Interviewer: How does a small protein grip a helical surface where greasy side chains lie among charged and polar ones? That is the problem posed by this STAS domain-containing protein from Acidobacteriota.

The target sequence: MGARADPAPDGRGGDHLPPRLDQDPHDPADGRSVTVETFELSIALRQGELAVLEVAGYINNEGGEAIAREAGTLLDAGCRTLLLDLHATRIINSIGISLLLEVLERTIEVKGTLAFCCLTPSIAKTFQIMGLAQYTRIFPDRASALAELAQVR

The starting minibinder: MRFIINIDGLSERFFQRYYRFFQRLRRDDPNVRVELERDDGDRVYRLRFIREDDGEEEEFVFTLER

Designer: It must cover the greasy parts without stranding polar groups. Every structure and binding outcome here is computed, not measured.

Interviewer: Does changing the binder's aspartate 29 to asparagine bring stronger binding?

Designer: Yes, stronger binding is predicted, and this mutant becomes the incumbent, our best design so far. The loop aspartate only grazes the target's Gln134. Asparagine, whose amide can both donate and accept, hydrogen-bonds to it as the binder settles a little differently.

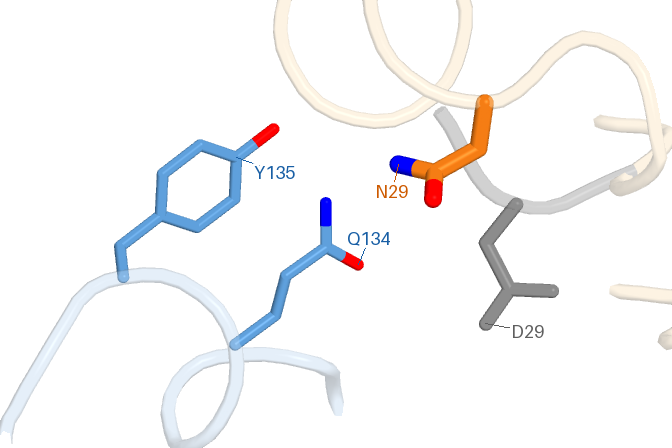
Aspartate 29 to asparagine near Gln134 and Tyr135, with the old side chain gray, the new one orange and target residues blue. In every panel, a dashed line is a polar contact in that particular model; the text follows the consensus of the predictions, so the two can differ.

Interviewer: A colleague expects poorer binding from isoleucine 7 to leucine, aspartate 8 to serine, glycine 9 to proline and phenylalanine 60 to leucine together. Is that so?

Designer: Yes, the prediction agrees, so the incumbent stays. The binder docks differently. Strand position 7 loses its faint touch on the target's Ser94, while 8 and 9 remain unengaged. Leu60 keeps the target's Met130 but loses Ile129. No substitution can be blamed individually.

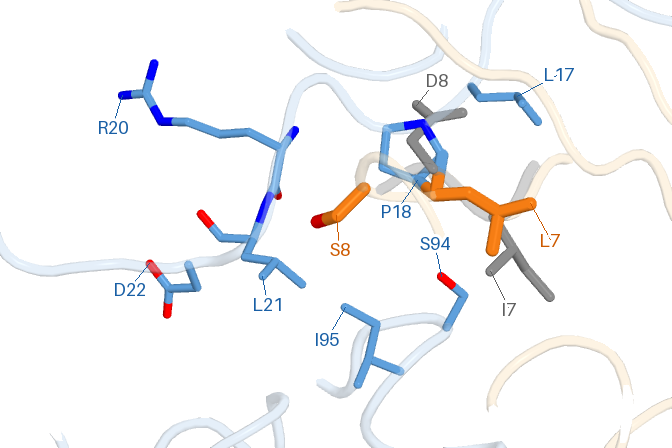
Isoleucine 7 to leucine and aspartate 8 to serine near Ser94 and Ile95, with the old binder overlaid on the new pose.

Interviewer: How would leucine 10 to phenylalanine with phenylalanine 21 to leucine change the interaction?

Designer: It is predicted to weaken greatly, and we keep neither. The mutant has no reliable placement. In the incumbent, loop residue Leu10 meets the target's Ser94, and Phe21, on the first helix, nestles among the target's Leu101, Leu104, Met130, Gly131, Leu132 and Tyr135. Losing that ring or crowding the loop could be responsible.

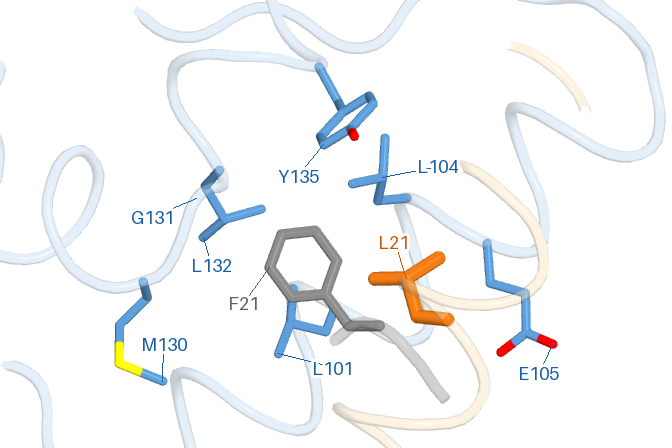
Phenylalanine 21 to leucine among Leu101, Leu104, Met130 and Tyr135.

Interviewer: Do isoleucine 4 to glutamate, phenylalanine 14 to histidine, phenylalanine 21 to histidine and glutamate 58 to aspartate together beat the incumbent?

Designer: Yes, modelled binding strengthens, and all four carry forward. His14 preserves contact with the target's Ile95, Ser98 and Leu99, and hydrogen-bonds to Ser98, as the backbone at Phe14 does. His21 covers less of the greasy patch, retaining Leu101 and Tyr135, but bonds to Met130's backbone. Strand position 4 stays uninvolved, and Asp58 lets go of the target's Ile129. Polar rings may suit this mixed surface, though the credit cannot be divided.

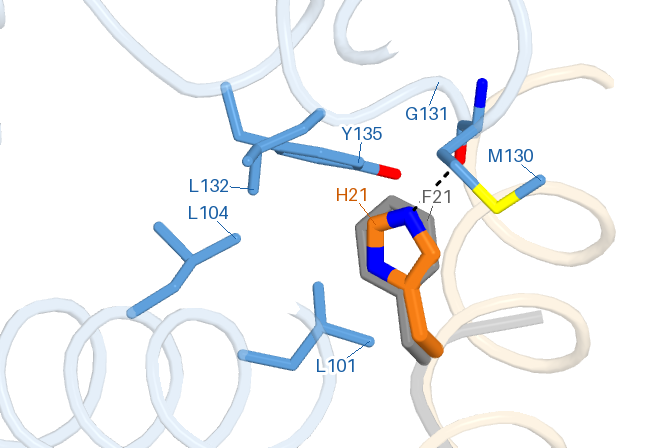
Phenylalanine 21 to histidine beside Leu101, Met130 and Tyr135.

Interviewer: Is my colleague right that arginine 13 to histidine binds more poorly?

Designer: No, predicted binding is comparable, and the incumbent stands. Neither side chain at this helix position holds the target steadily, which probably explains the indifference.

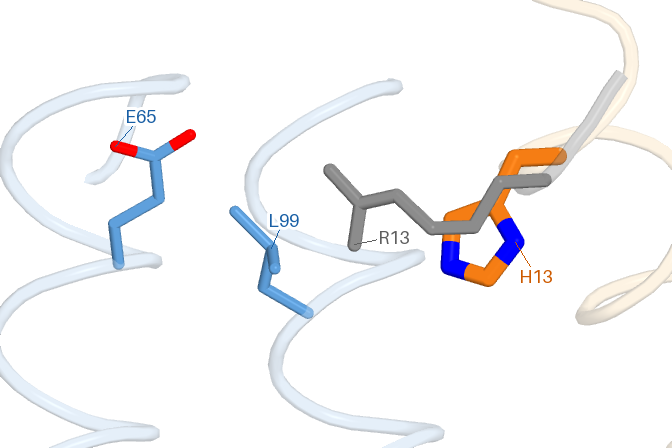
Arginine 13 to histidine near Glu65 and Leu99.

Interviewer: What would isoleucine 5 to threonine, tyrosine 18 to valine, arginine 20 to asparagine and aspartate 28 to serine do together?

Designer: They would weaken predicted binding sharply, leaving no trustworthy arrangement, so they are dropped. All four alter contacting residues. Strand residue Ile5 rests against the target's Ile129. On the helix, Tyr18 bonds to the target's Ser94 backbone and covers Ile97, Ser98, Leu101 and Met130; Arg20 pairs with Glu105, and Asp28 bonds to Tyr135. The shorter replacements plausibly cannot reach these partners.

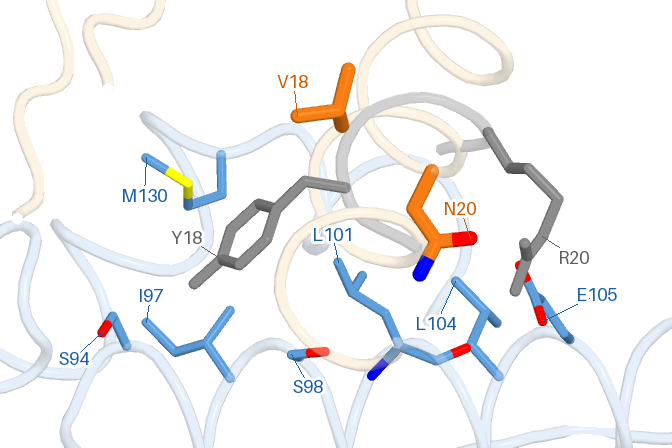
Tyrosine 18 to valine and arginine 20 to asparagine near Ser94, Leu101 and Glu105, with the mutant overlaid on the earlier pose.

Interviewer: Does arginine 13 to tryptophan with arginine 17 to lysine tighten binding?

Designer: No, computed binding falls steeply, and the incumbent remains. Position 13 still has no steady partner. Helix residue Arg17 bonds to the target's Ser98, lies against Leu101 and forms a salt bridge with Glu102; lysine merely brushes them. A new bridge from the binder's Arg24 to Glu105 does not compensate. I suspect arginine's broad, hydrogen-bonding tip matters beyond its charge, but the tryptophan may contribute too.

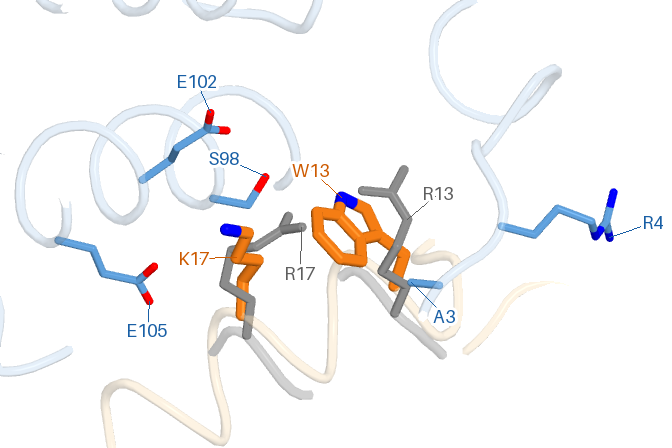
Arginine 17 to lysine and arginine 13 to tryptophan near Ser98, Glu102 and Glu105, with the old binder overlaid on the new pose.

Interviewer: My colleague thinks phenylalanine 60 to arginine binds less well. Does it?

Designer: Yes, far less well in the prediction, so Phe60 stays. From the last strand, its ring contacts the target's Met130. Arginine gives that up to touch Ile129 and bond to its backbone. A hydrogen bond seems poor payment for bringing charge to a greasy spot.

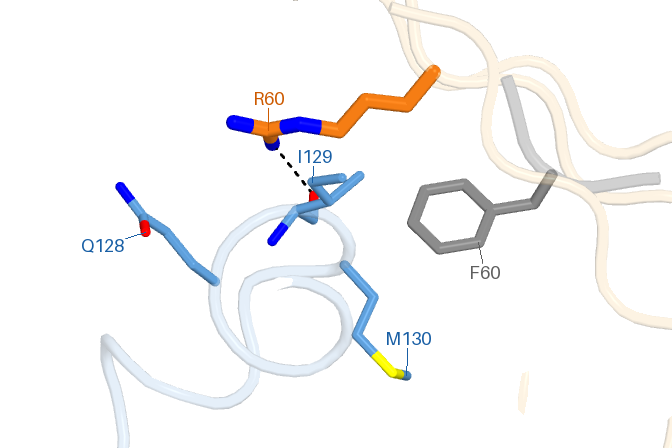
Phenylalanine 60 to arginine near Ile129 and Met130, with the old binder overlaid on the new pose.

Interviewer: How would leucine 10 to glycine with valine 44 to threonine affect things?

Designer: They would weaken modelled binding, and neither is retained. Gly10 loses the target's Ser94, and strand position 44 has no contact either way. The binder moves and gains contacts through its Phe3, Asn6 and Ile7, to no net benefit. Glycine may loosen the loop.

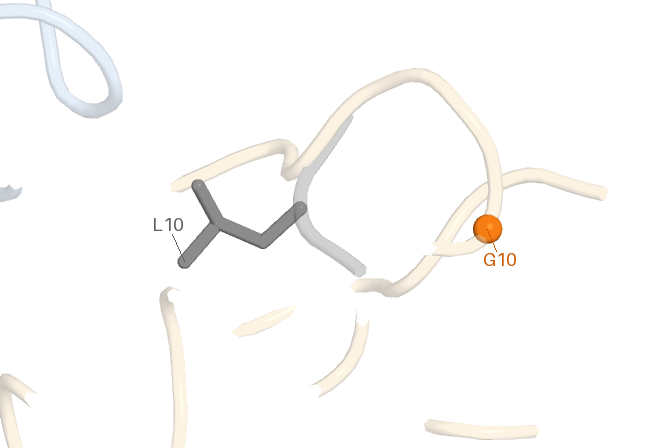
Leucine 10 to glycine, with the old binder overlaid on the new pose and no target residue close enough to draw.

Interviewer: Is binding stronger with glycine 9 to phenylalanine and phenylalanine 60 to leucine?

Designer: No, it is predicted to be much weaker; the incumbent holds. Position 9 loses a faint touch on the target's Ile95, but Leu60 reaches both Ile129 and Met130, and the binder's Phe3 and Tyr18 gain contacts. That hardly explains the drop. The loop might need glycine's flexibility.

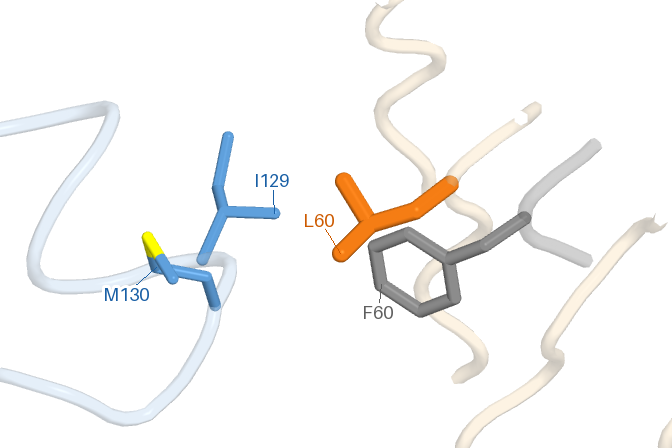
Phenylalanine 60 to leucine beside Ile129 and Met130.

Interviewer: Does asparagine 29 to leucine bind more poorly, as my colleague supposes?

Designer: No, it is predicted to bind more strongly and becomes the incumbent. Leucine exchanges the hydrogen bond for close contact with the target's Gln134, and the binder's Leu25 gains a backbone hydrogen bond to Tyr135. Both replacements for Asp29 are uncharged and engage Gln134, so a snug neutral group may matter more than that particular bond.

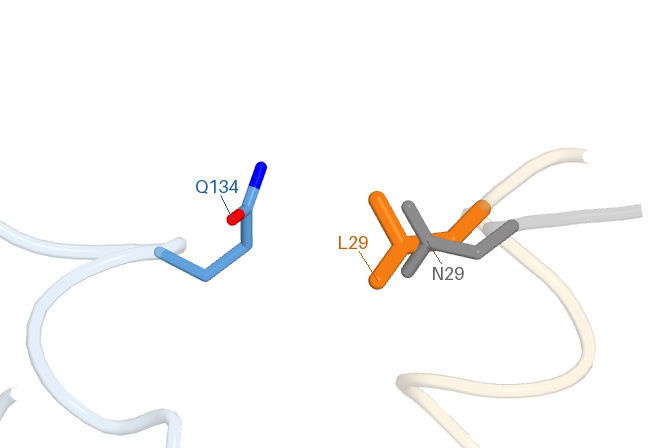
Asparagine 29 to leucine beside Gln134.

Interviewer: How would phenylalanine 3 to tyrosine with leucine 10 to isoleucine alter the interaction?

Designer: They would strengthen it, by prediction, and both join the incumbent. On the first strand, Phe3 has no steady partner, whereas Tyr3 lies against the target's Lys125 and Ile129 and bonds to Lys125, presumably through its hydroxyl. Ile10 turns a glancing touch on the target's Ile95 into firm contact. Either could help.

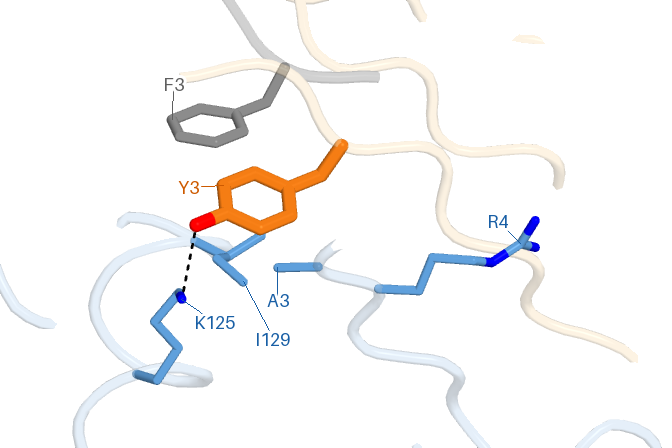
Phenylalanine 3 to tyrosine near Lys125 and Ile129.

Interviewer: Does serine 11 to glutamate improve binding?

Designer: No, predicted binding matches the incumbent's, so serine stays. Neither residue engages the target from this loop position. The binder's Ile7 gains contact with Ser94, and its Arg13 pairs with Glu65, without evident benefit.

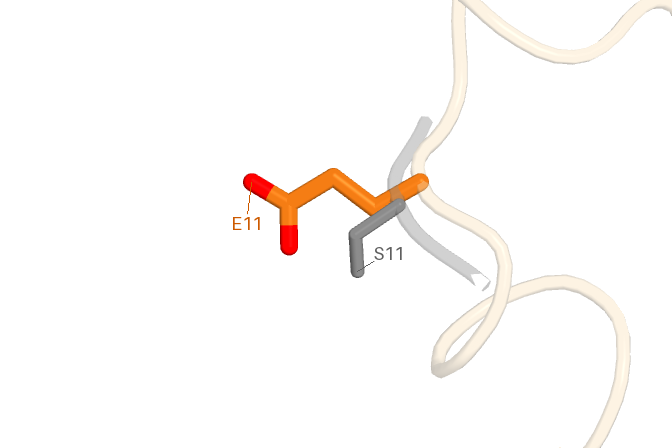
Serine 11 to glutamate, with no target residue close enough to draw.

Interviewer: My colleague expects weaker binding from tyrosine 3 to phenylalanine, isoleucine 7 to leucine, aspartate 8 to serine and asparagine 31 to aspartate. Do you?

Designer: Yes, the predicted loss is large, and all are discarded. Phe3 releases the target's Lys125 and Ile129, and the binder's Ile5 also leaves Ile129. Leu7 settles against Ser94, while positions 8 and 31 stay uninvolved. This fits a role for the hydroxyl without isolating it.

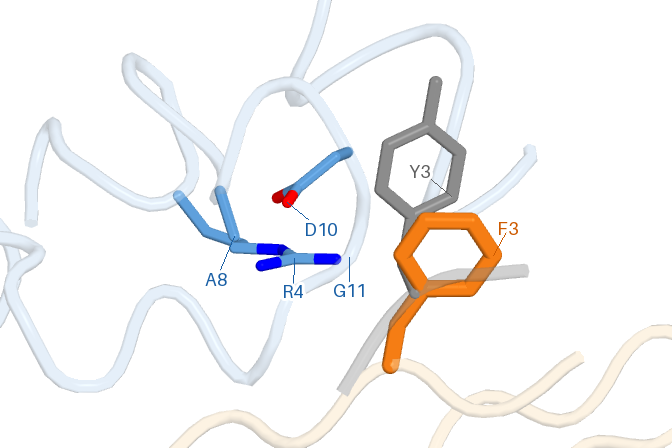
Tyrosine 3 to phenylalanine near Arg4, Ala8 and Asp10, with the old binder overlaid on the new pose.

Interviewer: What would tyrosine 18 to phenylalanine with leucine 29 to asparagine change?

Designer: Likely little in predicted binding, so the incumbent continues. Phe18 loses the bond to the target's Ser94 backbone but keeps Ile97, Ser98 and Leu101 and adds Met130. Asn29 regains its bond to Gln134. The ring at 18 may matter more than its hydroxyl, although the substitutions could offset each other.

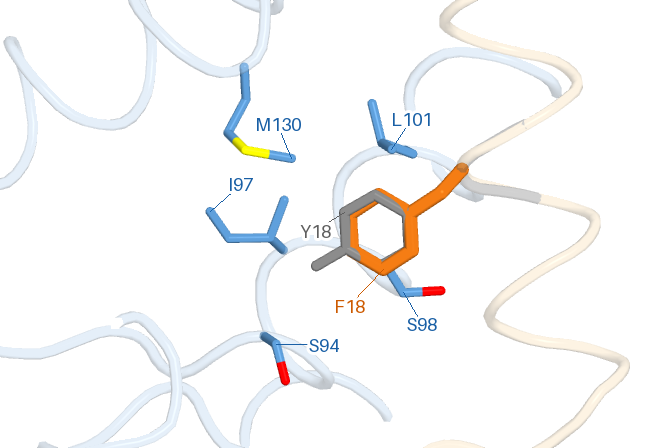
Tyrosine 18 to phenylalanine near Ser94, Ile97, Leu101 and Met130, with the old binder overlaid on the new pose.

Interviewer: Does isoleucine 7 to leucine alone give stronger binding?

Designer: No, computed binding weakens, and Ile7 stays. Both residues only skim the target, but the binder shifts: its Tyr3 loses the bond to Lys125, and its Ile5 leaves Ile129, despite new contacts from its Phe49 and Arg51. Isoleucine branches next to the backbone, which suits strands, so it may hold these neighbours in place.

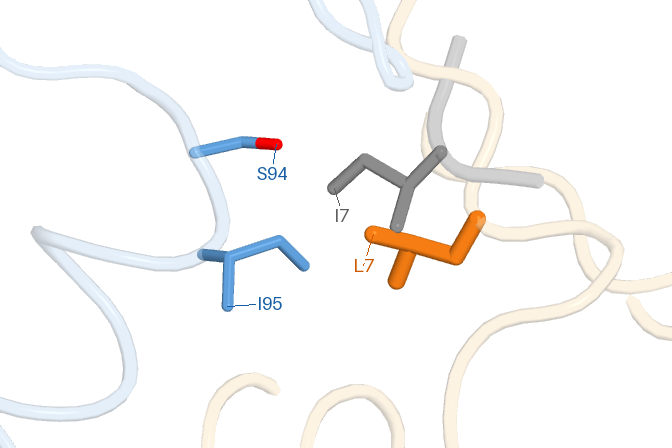
Isoleucine 7 to leucine near Ser94 and Ile95, with the old binder overlaid on the new pose.

Interviewer: Which design is best overall?

Designer: The one carrying Tyr3, Glu4, Ile10, His14, His21, Leu29 and Asp58. It has a confidently modelled interface and far better predicted binding than the start.

Its sequence: MRYEINIDGISERHFQRYYRHFQRLRRDLPNVRVELERDDGDRVYRLRFIREDDGEEDEFVFTLER

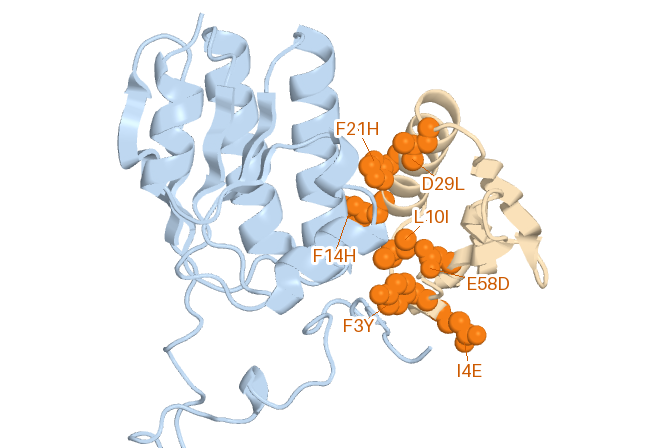
The whole final complex, with the target pale blue, the binder pale orange and side chains that differ from the start as orange spheres.

Interviewer: So what does this target want from a binder?

Designer: The predictions favor a helix presenting rings at 14, 18 and 21 to the target's surface around Ser98, Leu101 and Met130, with histidine suitable at 14 and 21. Arginines at 17 and 20 meet the target's Glu102 and Glu105. The binder's Arg24, Leu25 and Asp28 gather around Tyr135, and a neutral residue at 29, preferably leucine, meets Gln134.

From the strands, the predictions favor Tyr3 reaching the target's Lys125, greasy Ile5 and Phe60 against Ile129 and Met130, and isoleucine at 7. In the loop, Ile10 covers the target's Ile95. Avoid arginine at 60 and leucine at 7. With less certainty, since these changes come in groups, avoid replacing Gly9 or Arg17, removing the side chain at 10, or losing the rings at 18 and 21.